# Fitting a nanobody to a mussel C1q domain

How can a binder satisfy charged side chains and exposed hydrophobic ones on the same small surface? Charges need compensation when they lose their water, while hydrophobic groups need a close fit. This site on a C1q domain-containing protein from Mytilus presents both.

Target sequence: MVSTTLVLLLLCANLGKALASCNPDLERRPTFFASLKTSQTLSNVRDIVKFDEVKINIGRGYDSMTGIFTSPRNGIYIFSCTIMVNGGGGVQFQLNKNDQLYTNGYAANSNYGAQTVNSLVELRTGDKVYIKHSAGTSQNVYGHYFSTFSGYLLSK

Starting nanobody (VHH): QVQLVETGGGLVQAGGSLRLSCAASGNTISDYRLGWYRQAPGKQRELVAAIGVFGNTYYADSVQGRFTISRDNAKNAVYLQMNSLTPEDTAVYFCNADDPETFPGSGGENYWGQGTQVTVSS

All structures and binding effects here come from computational prediction, not laboratory measurement. Residues are numbered sequentially along each chain, not by an antibody scheme, and mutations are always in the binder.

## CDR2 and CDR3 along the target's strands and loops

Q: Binder Asn56 hydrogen-bonds to target Thr70 and Lys128, while Thr102 has no steady partner. Does binding get worse or better with Asn56Thr/Thr102Val?

A: Better, the prediction says, and both mutations stay. Thr56 hydrogen-bonds to target Asp63 and touches Ile68. Val102 lies along target residues Val54 to Asn57, pairing backbones with Asn57, and binder Phe54 gains contact with target Arg60. Valine's preference for extended strands may help, though neither mutation is tested alone.

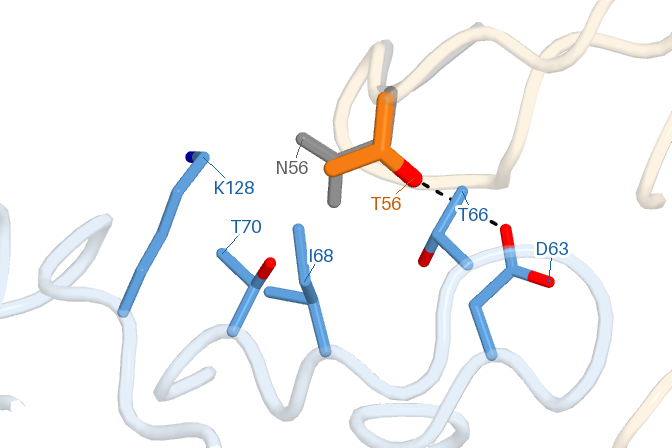
Asn56Thr, with the old side chain gray, the new one orange, and target residues including Asp63, Ile68 and Thr70 blue. These views use one predicted model apiece and draw its polar contacts as dashes; some don't hold up in repeat predictions, and the text doesn't count them.

Q: Binder Gly52 grazes target Asp63, and Tyr58 rests on target Met65. Is Gly52Ala/Tyr58Phe neutral for binding?

A: No, it is predicted to be beneficial, and both are carried forward. Ala52 packs against Asp63, Phe58 keeps Met65, and binder Thr56 reaches target Lys128. The added methyl may fill a gap, and packing against methionine needs no hydroxyl.

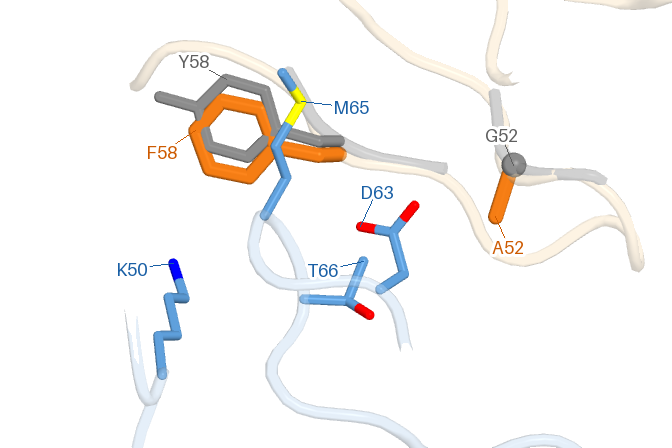
Gly52Ala/Tyr58Phe beside target Asp63 and Met65.

Q: Binder Pro100 makes a backbone hydrogen bond to target Asn57 and touches Arg60, while Gly108 has no lasting contact. Does Pro100Thr/Gly108Thr improve on the best design so far?

A: No, it is a far poorer binder in the prediction. The variant cannot be placed reliably, so contacts cannot explain the loss or assign it to either mutation.

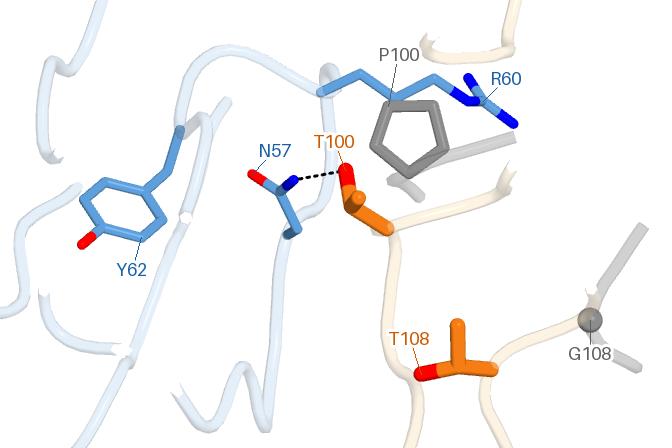
Pro100Thr/Gly108Thr with target Asn57, Arg60 and Tyr62.

## Around the target's arginines

Q: Binder Glu101 forms salt bridges with target Arg28 and Arg60, touches Ile58 and hydrogen-bonds to the Gly59 backbone. Phe58 sits on target Met65. Is binding worse or better with Phe58Tyr/Glu101Trp?

A: Much worse, by prediction, with no dependable pose. Tyr58 is accommodated in earlier designs, so the likelier cause is replacing a well-paired carboxylate with a bulky, neutral ring.

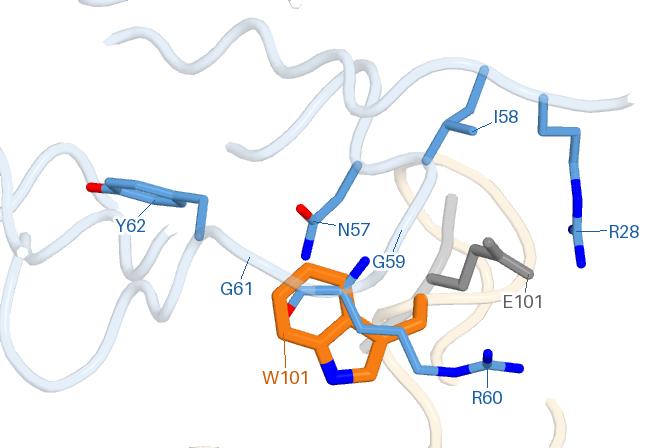
Glu101Trp laid onto the earlier design's pose, near target Arg28, Gly59 and Arg60.

Q: Binder Asp31 holds target Arg60 through a salt bridge, packing and a backbone hydrogen bond, and Ala52 meets target Asp63. Is Asp31Phe/Ala52Gly a neutral change?

A: No, it is computed to be detrimental. Phe31 keeps the packing and backbone bond but cannot form the salt bridge, and Gly52 hardly reaches Asp63. Either loss could matter.

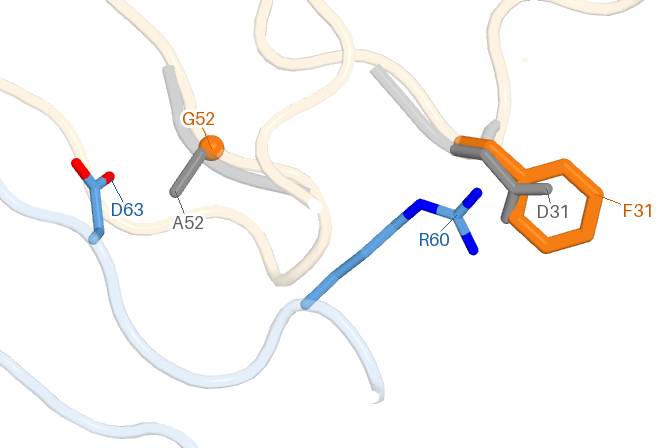
Asp31Phe/Ala52Gly beside target Arg60 and Asp63.

Q: Binder Phe58 contacts target Met65, and Pro100 contacts target Asn57 and Arg60. Is Phe58His/Pro100Thr a better binder than the best design so far?

A: No, it is expected to be far poorer, and its placement is uncertain. Polar histidine may suit methionine less well, but its effect cannot be separated from threonine's.

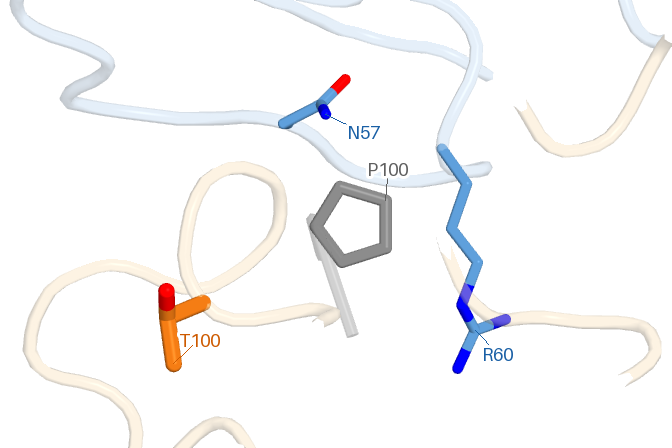
Pro100Thr laid onto the earlier design's pose, with target Asn57 and Arg60.

Q: Binder Asp99 forms a salt bridge with target Arg60, which Pro100 touches while bonding to target Asn57. Does Asp99Leu/Pro100Leu weaken or strengthen binding?

A: It greatly weakens predicted binding. Leu99 lies against Arg60, the backbone bond from Leu100 goes to that arginine, and binder Asp31 loses its hold there entirely. New contacts with target Met65, Thr70 and Ile58 apparently cannot replace the lost charge pairing.

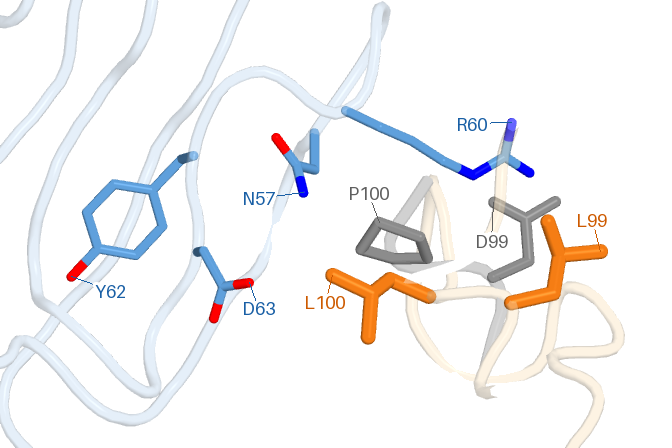
Asp99Leu/Pro100Leu with target Asn57, Arg60, Tyr62 and Asp63.

Q: Binder Asp98 has no steady target contact, and Pro100 still meets target Asn57 and Arg60. Is Asp98Lys/Pro100Thr neutral?

A: No, it is modelled as beneficial and becomes the best design so far. Thr100 keeps the backbone bond to Asn57, and binder Arg33 regains a hydrogen bond to target Ser64 seen in the starting design. Lys98 finds no stable partner, so the contacts explain little. Thr100 evidently can fit, perhaps depending on the loop's surrounding charge or shape.

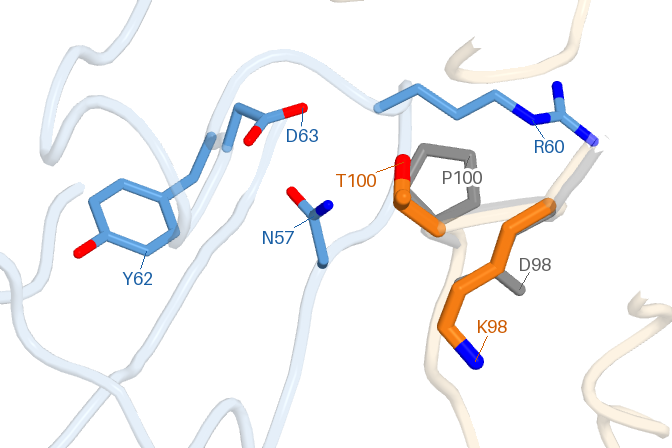
Asp98Lys/Pro100Thr with target Asn57, Arg60, Tyr62 and Asp63.

Q: Binder Phe58 covers target Met65, and Glu101 bridges target Arg28 and Arg60. Does Phe58Asn/Glu101Gln make a better binder?

A: No, a far poorer one is predicted, without a trustworthy pose. Glutamine keeps glutamate's shape but lacks its charge, while asparagine gives up the aromatic surface. Both may contribute.

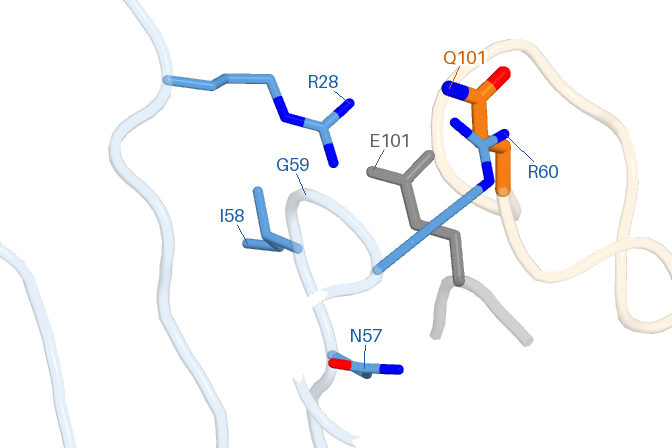
Glu101Gln laid onto the earlier design's pose, near target Arg28, Ile58 and Arg60.

Q: Binder Asp31 pairs with target Arg60, and Thr100 bonds through its backbone to target Asn57. Is binding worse or better with Asp31Trp/Thr100Asn?

A: Much worse, as computed. Trp31 retains packing and the backbone bond to Arg60, but no salt bridge. Asn100 keeps Asn57 and adds a hydrogen bond to the target's Tyr62 backbone, while binder Arg33 loses target Ser64. As with Phe31, a ring seems a poor substitute for the acid.

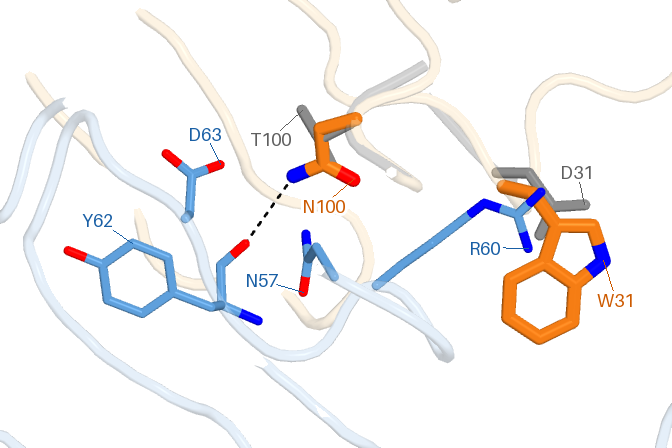
Asp31Trp/Thr100Asn near target Asn57, Arg60 and Tyr62.

## CDR1 and CDR2 from target Arg60 to Pro72

Q: Binder Arg33 forms a salt bridge with target Asp63, hydrogen-bonds to Ser64 and touches Met65. Thr100 bonds to target Asn57. Is Arg33Lys/Thr100Ala neutral?

A: No, it is predicted to be strongly detrimental. Lys33 keeps Asp63 and Met65 but loses Ser64. Ala100 keeps Asn57 and touches target Arg60, while binder Val102 loses target Lys55. Arginine's broad, flat hydrogen-bonding group may offer something that charge alone does not.

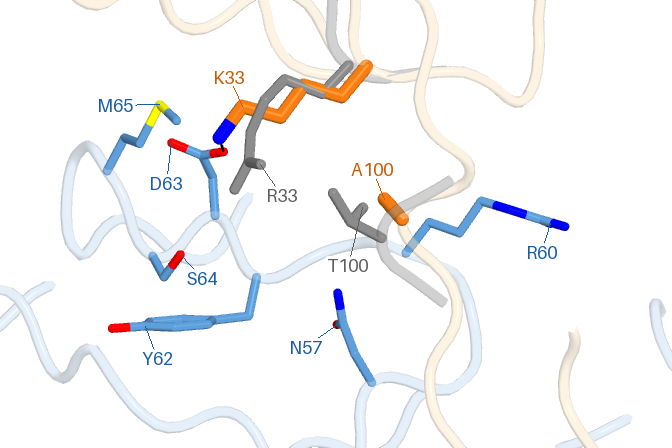
Arg33Lys/Thr100Ala with target Asn57, Asp63, Ser64 and Met65.

Q: Binder Phe54 nestles against target Arg60, Gly61, Thr70 and Pro72, and Phe58 against target Met65. Does Phe54Leu/Phe58Lys beat the best design so far?

A: No, its expected binding is far poorer, and no convincing arrangement emerges. Removing both rings probably sacrifices broad nonpolar packing.

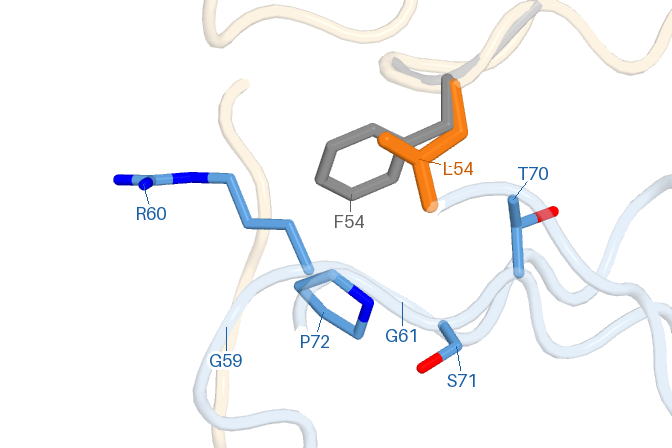
Phe54Leu laid onto the earlier design's pose, with target Arg60, Gly61, Thr70 and Pro72.

Q: Binder Val53 leans on target Arg60, and Phe58 on target Met65. Does binding get worse or better with Val53Gly/Phe58Tyr?

A: Far worse, in the prediction. Gly53 makes no lasting contact, and Tyr58 shifts to target Thr66. Binder Arg33 loses its bonds to target Asp63 and Ser64, and Ala52 no longer packs against Asp63. Since tyrosine is tolerated earlier, a loop loosened by glycine is a plausible cause.

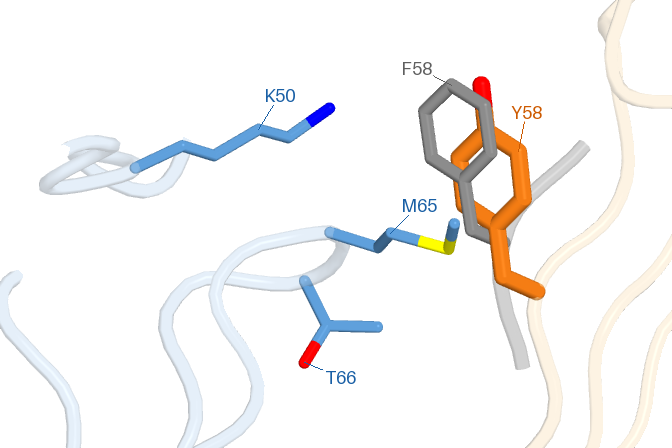
Phe58Tyr near target Lys50, Met65 and Thr66.

Q: Binder Phe54 spans target Arg60, Gly61, Thr70 and Pro72, while Thr56 touches target Ile68 and Lys128. Is Phe54Thr/Thr56Leu neutral?

A: No, the computed penalty is large. Leu56 keeps the same partners, but Thr54 reaches only Thr70. The binder also loses Asp31's salt bridge, Arg33's bond to target Ser64 and Ala52's packing. The ring may help seat both CDR1 and CDR2.

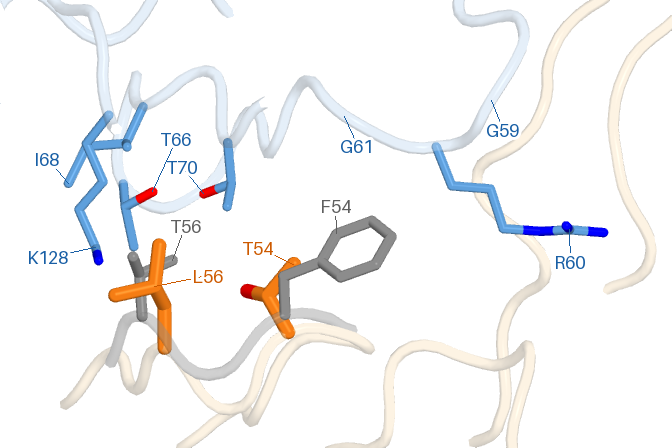
Phe54Thr/Thr56Leu with target Arg60, Ile68, Thr70 and Lys128.

## CDR3 and its CDR2 neighbours

Q: Binder Ala50 just brushes target Met65, and Phe103 now rests on target Arg28 and Ile58. Is Ala50Val/Phe103Asn a better binder?

A: No, it is predicted to be on par and is not kept. Val50 packs against Met65, Asn103 retains only Ile58, and binder Thr56 adds target Thr66. Gains and losses may cancel, or both positions may be tolerant.

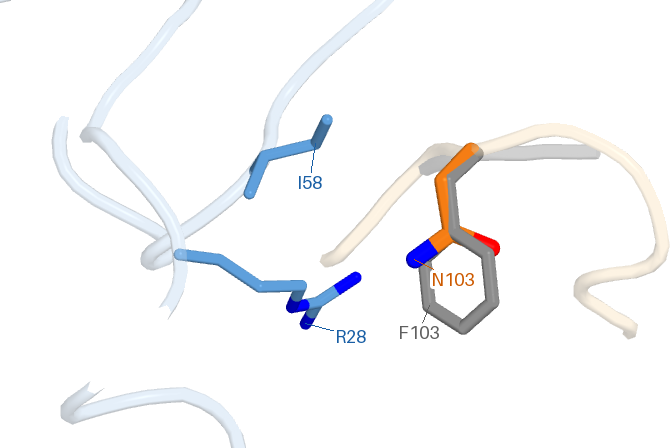
Phe103Asn beside target Arg28 and Ile58.

Q: Binder Val102 follows the target strand from Val54 to Asn57, while Gly108 has no steady partner. Is binding worse or better with Val102Ile/Gly108Ala?

A: Most likely neither, by prediction, so the best design so far stands. Ile102 packs along Val54 to Ile56 and preserves the backbone pairing with Asn57, while Ala108 stays unengaged. Either branched hydrophobic side chain seems to suit this strand.

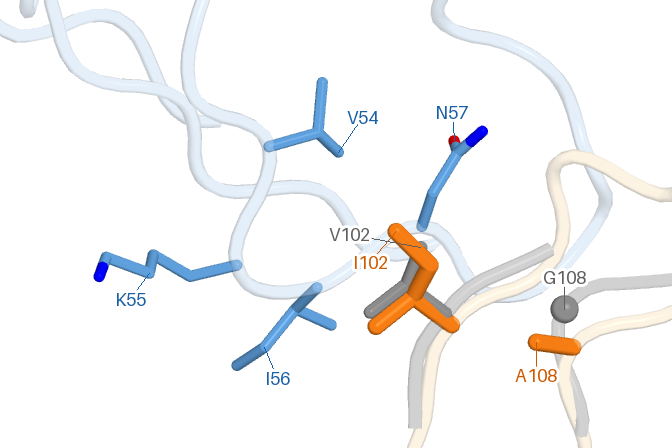
Val102Ile/Gly108Ala with target Val54, Lys55, Ile56 and Asn57.

Q: Binder Phe54 covers the patch around target Gly61 and Pro72, and Asp99 pairs with target Arg60. Does Phe54Ala/Asp99Arg improve on the best design so far?

A: No, modelled binding is far poorer, with no reliable placement. Alanine removes the ring, and arginine would put a positive charge near Arg60. Either could be responsible.

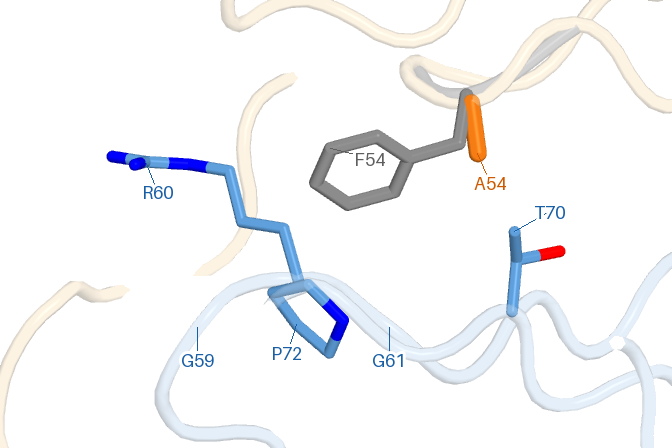
Phe54Ala laid onto the earlier design's pose, near target Arg60, Gly61, Thr70 and Pro72.

## The whole interface

The overall best design carries Gly52Ala/Asn56Thr/Tyr58Phe/Asp98Lys/Pro100Thr/Thr102Val. It is predicted to bind far better than the start, with a confidently modelled interface.

Final sequence: QVQLVETGGGLVQAGGSLRLSCAASGNTISDYRLGWYRQAPGKQRELVAAIAVFGTTFYADSVQGRFTISRDNAKNAVYLQMNSLTPEDTAVYFCNAKDTEVFPGSGGENYWGQGTQVTVSS

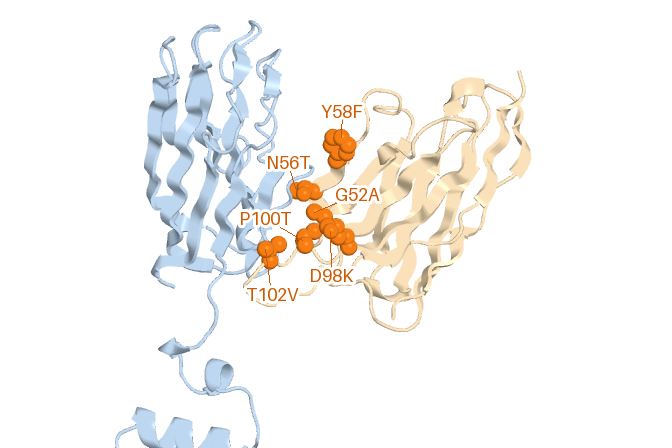
The final complex, with the target pale blue, the binder pale orange, and side chains that differ from the start as orange spheres.

What does this target want? The predictions favor acids at binder positions 31, 99 and 101 around target Arg60, with Glu101 also reaching target Arg28, and arginine at 33 facing target Asp63 and Ser64. Around these charges, they favor phenylalanine at 54 against target Gly61, Thr70 and Pro72, another at 58 on target Met65, and compact packing from binder Ala52, Val53 and Thr56. Valine or isoleucine at 102 suits the target strand, while Thr100 is favored only in the company of Lys98 among the variants tried. Positions 50 and 103 appear more forgiving.

Because the mutations come in pairs, these individual preferences remain inferences. Taken together, the predictions argue against neutralizing or reversing the acids around target Arg60, shrinking binder Phe54 or Val53, putting histidine, asparagine or lysine at 58, and assuming that lysine can stand in for Arg33.